# Shaping a minibinder against an ArsC family protein

Our target is a protein of the ArsC family. The site spans loop residues Tyr6, Lys8, Cys9, Asn57, Ser59, Gly60, Lys92 and Arg93, and helical residues Thr10, Ile61, Lys64, Glu65, Lys69 and Met89.

Target sequence: MLFVCYPKCTTCQKAKKWLTEKGISFEERDIKTENPTKEELEAWYKKSGLPLKRFFNTSGILYKEMKLKDRLPEMTEDEQLTLLSTDGMLVKRPILISDEQVLVGFKEKEWETLKA

We begin with a 68-residue minibinder that meets this site through its second and third helices.

Starting binder: GFLRMLRRFIRLGRRFVLGDPSVTETDMEMVFEEVTQGVTDEEEDFVYRILQRFRRLRRIFRRLRRRQ

Folding the sequences together gives this model.
């Protein structure tokens, strides 16, 4: 399993503790220094079955300053994936990627569906 | 809650303005994200205006230090 996170993010720290307490093994990746590529984001989006908006860090400073709330409805999915690939701080975290599923943002009810 | 997180944000902002080396721009941005999760647009705008005030004051305070 791949756990994409930002070390200073408290939500990421909570999710990491949850995984460790469940005895789940994972490989950690820093979303800022090793930001997701467009190809990765597209694959994760398709596997997740989630709306693409879930992949945006909507409480983030970049989201606010780039006025993405008003801009996203006018952008194609290809444009949104391209944008997400430009800066890891635009991407919602944590992301947990396995062969079976992709989980975006730490929501314990969703993460309980994880096949250990 | 929101008020507890807002108080933490303000305390951190005061340290940021005064040039505490342990408080970076990134630290302020992370706490902004924490405070604004799940809030109304009006509450988010309010916190953002406070952040911008801290950023402005920090620039002013840094200039005053350099003159000494």
């Amino acid at each position: 399993m791949l756990f994409v996170c930002y070390p200073k993010c408290t939500t990421c720290q909570k999710a990491k503790k949850w995984l460790t307490e469940k005895g789940i093994s994972f490989e950690e990746r820093d979303i800022k220094t090793e930001n997701p590529t467009k190809e990765e984001l597209e694959a994760w989006y398709k596997k997740s079955g989630l709306p693409l908006k879930r992949f945006f860090n909507t409480s983030g400073i970049l989201y606010k300053e780039m006025k993405l709330k008003d801009r996203l409805p006018e952008m194609t999915e290809d444009e949104q994936l391209t944008l997400l690939s430009t800066d890891g701080m635009l991407v919602k975290r944590p992301i947990l990627i396995s062969d079976e599923q992709v989980l975006v943002g730490f929501k314990e009810k969703e993460w309980e569906t994880l096949k250990a | 809650g929101f008020l507890r997180m807002l108080r933490r944000f303000i305390r951190l902002g005061r340290r940021f303005v005064l040039g505490d080396p342990s408080v970076t721009e990134t630290d302020m941005e992370m706490v902004f994200e924490e405070v604004t999760q799940g809030v109304t647009d009006e509450e988010e705008d309010f916190v953002y205006r406070i952040l911008q005030r801290f950023r402005r004051l920090r620039r002013i305070f840094r200039r005053l230090r350099r003159r000494q």

Every structure and binding verdict here comes from computation, not experiment. Each mutant is built on the running best and compared with it.

## 1. V17A+T26E+E44S

On the binder, Val17 has no lasting target contact, Thr26 rests against target Tyr6, and Glu44 against target Lys64.

This mutant should, by prediction, bind more tightly than the starting design, and it becomes the running best. Glu26 hydrogen-bonds to Tyr6 and forms a salt bridge with target Lys8, replacing one from binder Asp27. Ser44 hydrogen-bonds to Lys64, while Ala17 stays out of contact. The added polar pairing probably helps, though we cannot divide the credit.

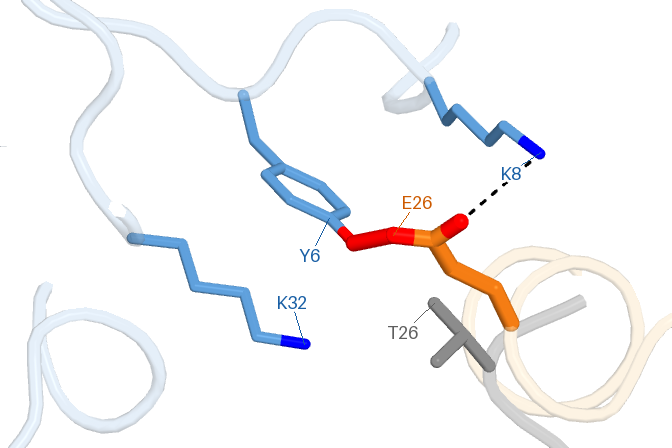
T26E beside target Tyr6, Lys8 and Lys32, with the old side chain gray, the new one orange and target residues blue. Only one of the repeated predictions is pictured each time, with dashes for its possible hydrogen bonds; the text counts only contacts that most of the models share.

## 2. E26D+E29R+S44V

Binder Glu26 grips target Tyr6 and Lys8, Glu29 leans on target Ile61, and Ser44 hydrogen-bonds to target Lys64.

Looking at this mutant, the computed binding verdict is unfavorable. Asp26 keeps both polar links but loses its packing, and Arg29 still touches Ile61. Val44 meets Lys64 without a hydrogen bond. A shorter acid and a missing hydroxyl are plausible costs.

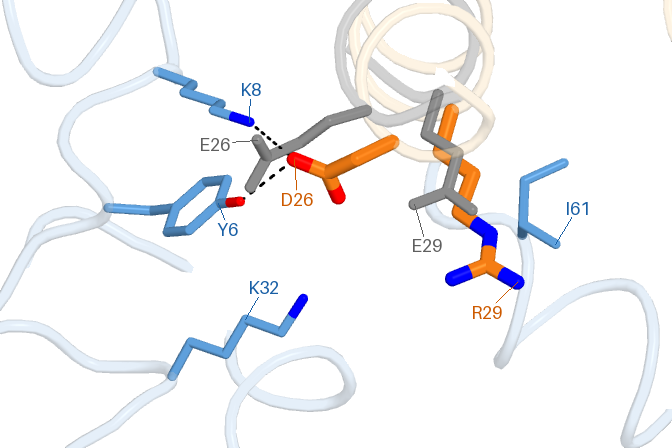
E26D and E29R with target Tyr6, Lys8, Lys32 and Ile61.

## 3. E26Y+M30F+Y48N

Alongside Glu26, binder Met30 lies against target Tyr6, Lys8 and Cys9. Tyr48 covers target Lys64 and Glu65, hydrogen-bonding to the latter.

With these changes present, the binder's hold is predicted to loosen sharply. No reliable bound arrangement emerges, so we have no contacts to read. Losing an acid at one end and a ring at the other may be too much.

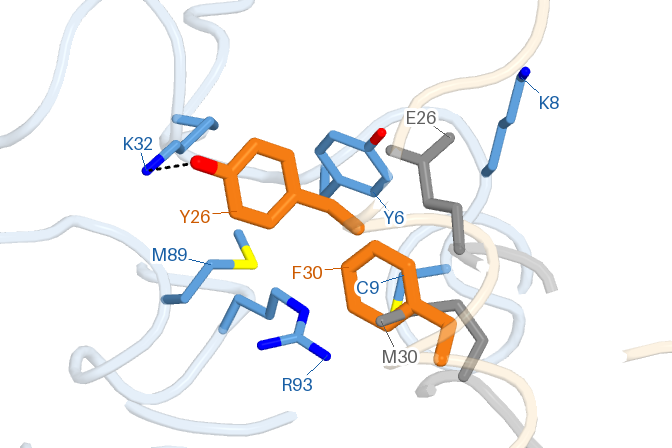
M30F and E26Y amid target Tyr6, Lys8, Cys9, Met89 and Arg93.

## 4. Q37E+Y48F

Binder Gln37, in a loop, only grazes target Ser59. Tyr48 still offers its hydroxyl to target Glu65.

We try this pair, and binding rises, per the model, so both changes carry forward. Glu37 hydrogen-bonds to Ser59 and forms a salt bridge with target Lys92. Phe48 keeps the packing on target Lys64 and Glu65. The new charge pair likely outweighs the lost hydroxyl, although neither change is tested alone.

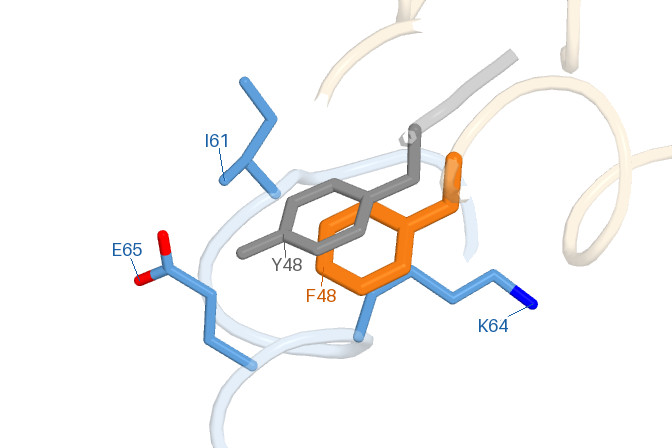
Y48F next to target Ile61, Lys64 and Glu65.

## 5. F32T+E33Y

Binder Phe32 sits against target Ile61 and Lys64. Glu33 touches target Gly60, hydrogen-bonds to Asn57 and pairs with Arg93.

Carrying these changes, the modelled complex appears far less stable than the running best. Thr32 reaches only Ile61. Tyr33 spreads over target Gly60, Ile61, Met89 and Arg93 and bonds to the Ile61 backbone, but the Asn57 bond and the salt bridge vanish. Broader contact apparently cannot replace what the acid and phenyl ring supply.

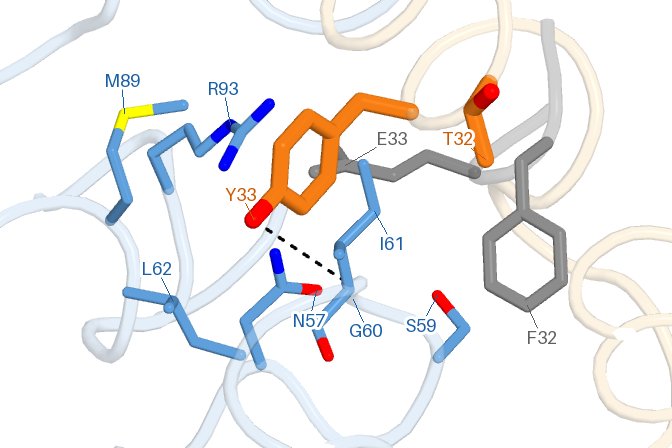
E33Y and F32T among target Asn57, Gly60, Ile61, Met89 and Arg93.

## 6. E26Y+D41Q

Both binder acids form salt bridges, Glu26 with target Lys8 and Asp41 with target Lys69.

Within the binder, these changes greatly decrease predicted affinity. Tyr26 rests on target Tyr6 and Lys8 with no polar link. Gln41 touches Lys69 and hydrogen-bonds to target Lys64. Two charge pairs disappear, suggesting that neutral contact is a poor substitute beside these lysines.

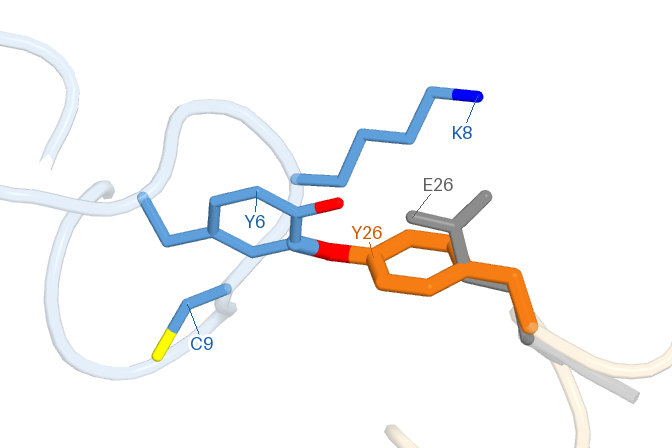
E26Y near target Tyr6, Lys8 and Cys9.

## 7. F48R+R55Y

Binder Phe48 lies across target Lys64 and Glu65, and Arg55 forms a salt bridge with that same glutamate.

This mutant should bind much less tightly than the running best, the model says. Neither new residue keeps a stable contact, and binder Asp45 loses its bridge to Lys64. Exchanging ring and charge seems to release this stretch of helix 3.

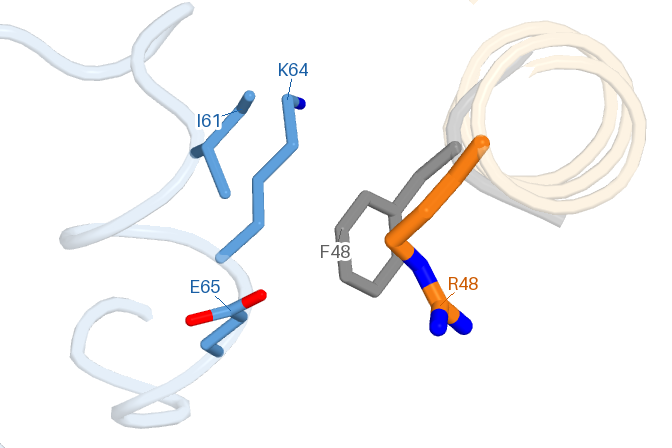
F48R with target Ile61, Lys64 and Glu65.

## 8. E26F+M30D+E37D

Binder Glu26 and Met30 share the target's Tyr6 and Lys8, while Glu37 links target Ser59 and Lys92.

Here the predicted verdict is strongly unfavorable. Phe26 keeps only packing. Asp30 trades methionine's packing for hydrogen bonds to target Thr10, and Asp37 holds Lys92 but misses Ser59. The new bonds probably cannot repay losses at all three positions.

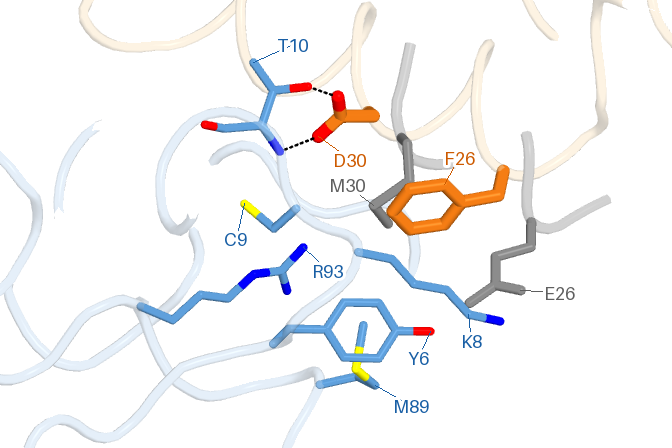
M30D and E26F around target Tyr6, Lys8, Cys9 and Thr10.

## 9. F32K+E33D+E37H

Binder Phe32 contacts target Ile61 and Lys64, Glu33 engages target Asn57 and Arg93, and Glu37 engages target Ser59 and Lys92.

Provided these changes are present, the hold is expected to loosen drastically. The model finds no trustworthy placement for the binder. Adding a lysine and removing an acid opposite a positively charged surface may contribute.

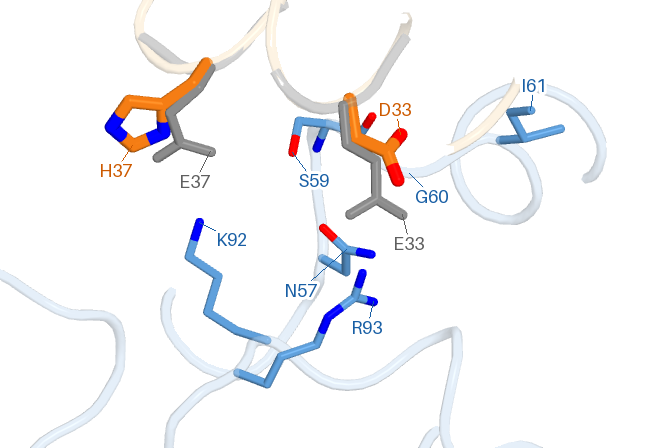
E33D and E37H laid onto the running best's pose, near target Asn57, Ser59, Lys92 and Arg93.

## 10. E33D+R55L

Binder Glu33 pairs with target Arg93, also touching Asn57 and Gly60. Arg55 pairs with target Glu65.

We try these two, and binding drops steeply, per the model. Asp33 preserves both polar links but no longer rests on Gly60, and Leu55 makes no lasting contact. The lost Glu65 bridge is a natural suspect, though the shorter acid may matter too.

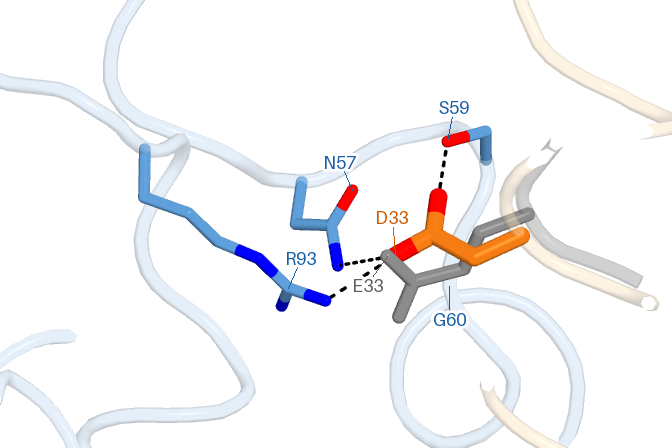
E33D beside target Asn57, Ser59, Gly60 and Arg93.

## 11. M30Y+F48M

Binder Met30 nestles against target Tyr6, Lys8 and Cys9, and Phe48 against target Lys64 and Glu65.

Carrying this pair, the computed complex appears much less stable than the running best. Tyr30 keeps those neighbors and adds hydrogen bonds to target Thr10. Met48 touches target Ile61 and Lys64 but leaves Glu65. Losing the flat ring at 48 may hurt, yet the contacts hardly explain so large a drop.

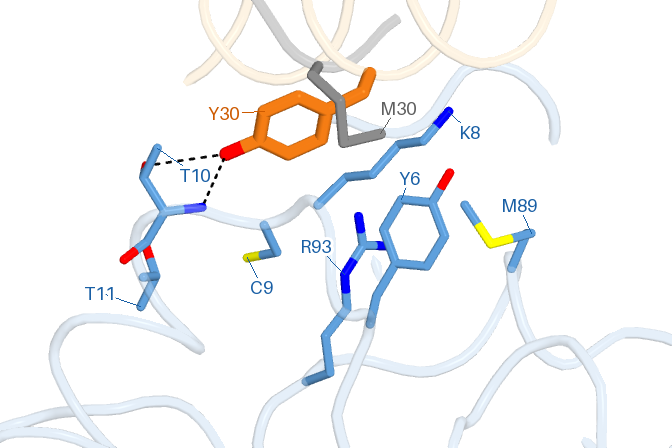
M30Y with target Tyr6, Lys8, Cys9 and Thr10.

## 12. D41W+S44Q

Binder Asp41 forms a salt bridge with target Lys69, and Ser44 hydrogen-bonds to target Lys64.

These changes decrease the binder's predicted affinity. Trp41 lies against target Tyr63 and Lys69. Gln44 touches Lys64 but sends its hydrogen bond to the backbone of target Thr58. Both lysines lose a polar partner, which the added bulk seemingly does not offset.

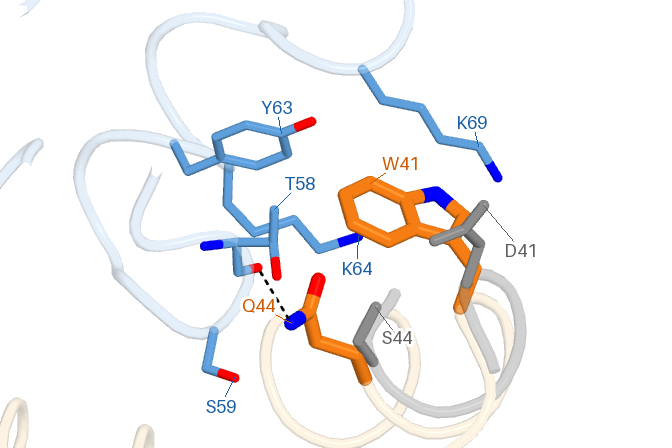
D41W and S44Q near target Thr58, Tyr63, Lys64 and Lys69.

## 13. E42R+L51M

Binder Glu42 has no consistent target contact, while Leu51 touches target Ile61.

This mutant should, in the model, bind more tightly than the running best, and it takes over that role. Arg42 remains out of contact and Met51 stays on Ile61. Nearby, binder Phe48 now reaches Ile61, and Phe32 reaches target Gly60. Flexible methionine may let this cluster settle, but an indirect effect of Arg42 is also possible.

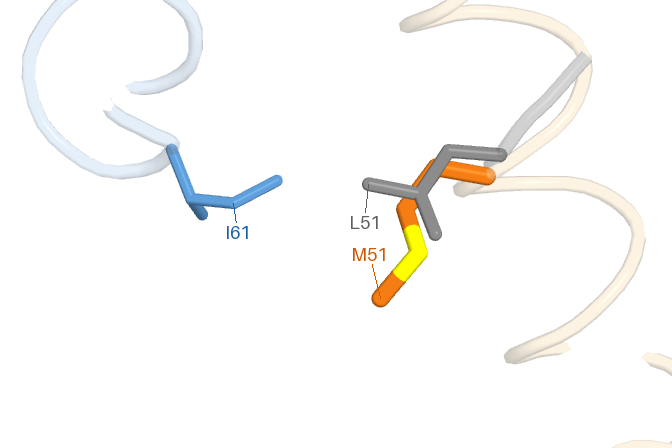
L51M against target Ile61.

## 14. V31A+V35A+E43Q

None of binder Val31, Val35 and Glu43 touches the target consistently.

Looking at this trio, the predicted verdict is neutral, and the running best stays. The replacements make no lasting contacts either, which likely explains the tolerance.

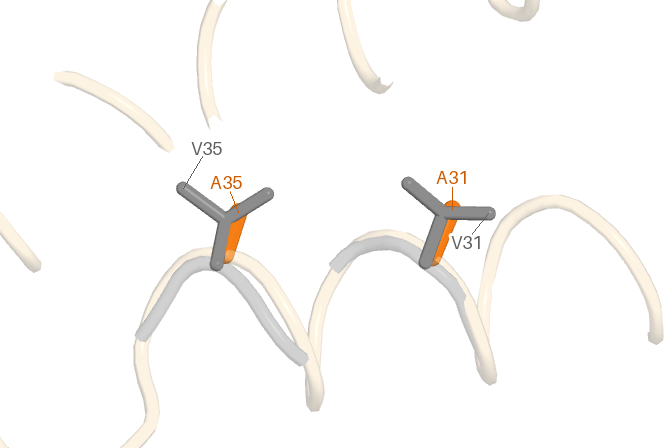
V31A and V35A, with no target residue close enough to draw.

## 15. V35A+I50L+R65F

Binder Val35, Ile50 and Arg65 have no regular partners on the target.

With these changes, the hold is expected to stay about the same, so they are not kept. The new side chains remain out of contact. Binder Thr36 gains some packing on target Ser59, to no evident benefit.

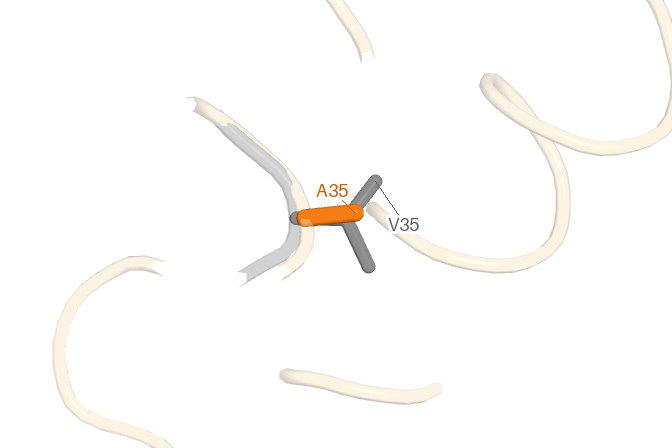
V35A, with no target residue near enough to show.

## 16. T36F+D45Q+R55E

Binder Thr36 hydrogen-bonds to the backbone of target Ser59. Asp45 pairs with target Lys64, and Arg55 with target Glu65.

We try this set, and modelled binding falls heavily, with no dependable docked structure. Plausibly, the loss of a hydroxyl and an acid compounds the repulsion between Glu55 and target Glu65.

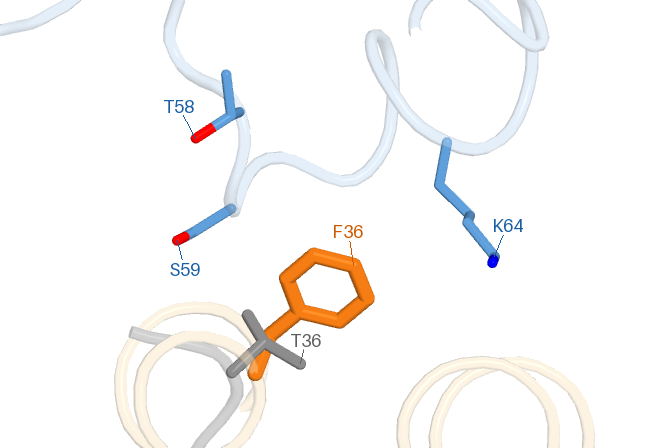
T36F near target Thr58, Ser59 and Lys64.

## What this target wants

The overall best is mutant 13, carrying V17A+T26E+Q37E+E42R+E44S+Y48F+L51M. Its interface is confidently modelled, and it is predicted to bind far better than the start.

Final binder: GFLRMLRRFIRLGRRFALGDPSVTEEDMEMVFEEVTEGVTDRESDFVFRIMQRFRRLRRIFRRLRRRQ

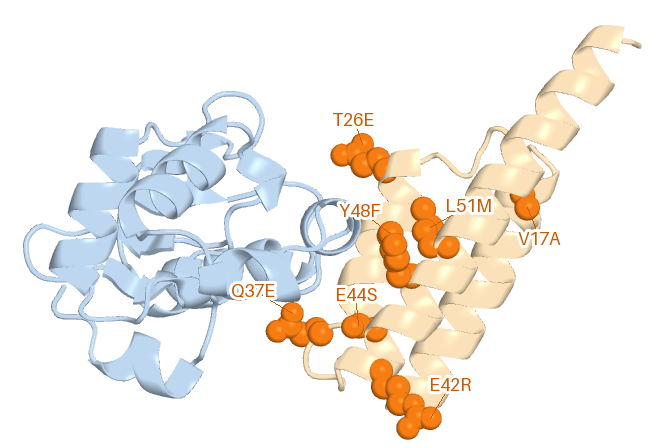
The whole final complex, with the target pale blue, the binder pale orange and side chains that differ from the start as orange spheres.

Because changes always come in groups, our advice for any one position is an inference. The predictions favor acids facing the target's positive charges: binder Glu26 at Lys8, Glu33 at Arg93, Glu37 at Lys92, Asp41 at Lys69 and Asp45 at Lys64. Binder Arg55 supplies the opposite pairing with target Glu65.

They also favor a nonpolar cluster of binder Phe32, Phe48 and Met51 around target Ile61, with Met30 against target Tyr6. Small hydroxyl side chains suit binder positions 36 and 44, bonding to the target's Ser59 backbone and Lys64. Binder positions 31, 35, 43, 50 and 65 tolerate the changes we see.

The predictions argue against trading paired acids for aromatic rings, shortening the glutamates at 26, 33 and 37, and giving up Met30, the ring at 48 or Arg55. Extra contacts do not appear to pay when they cost a well-matched charge pair.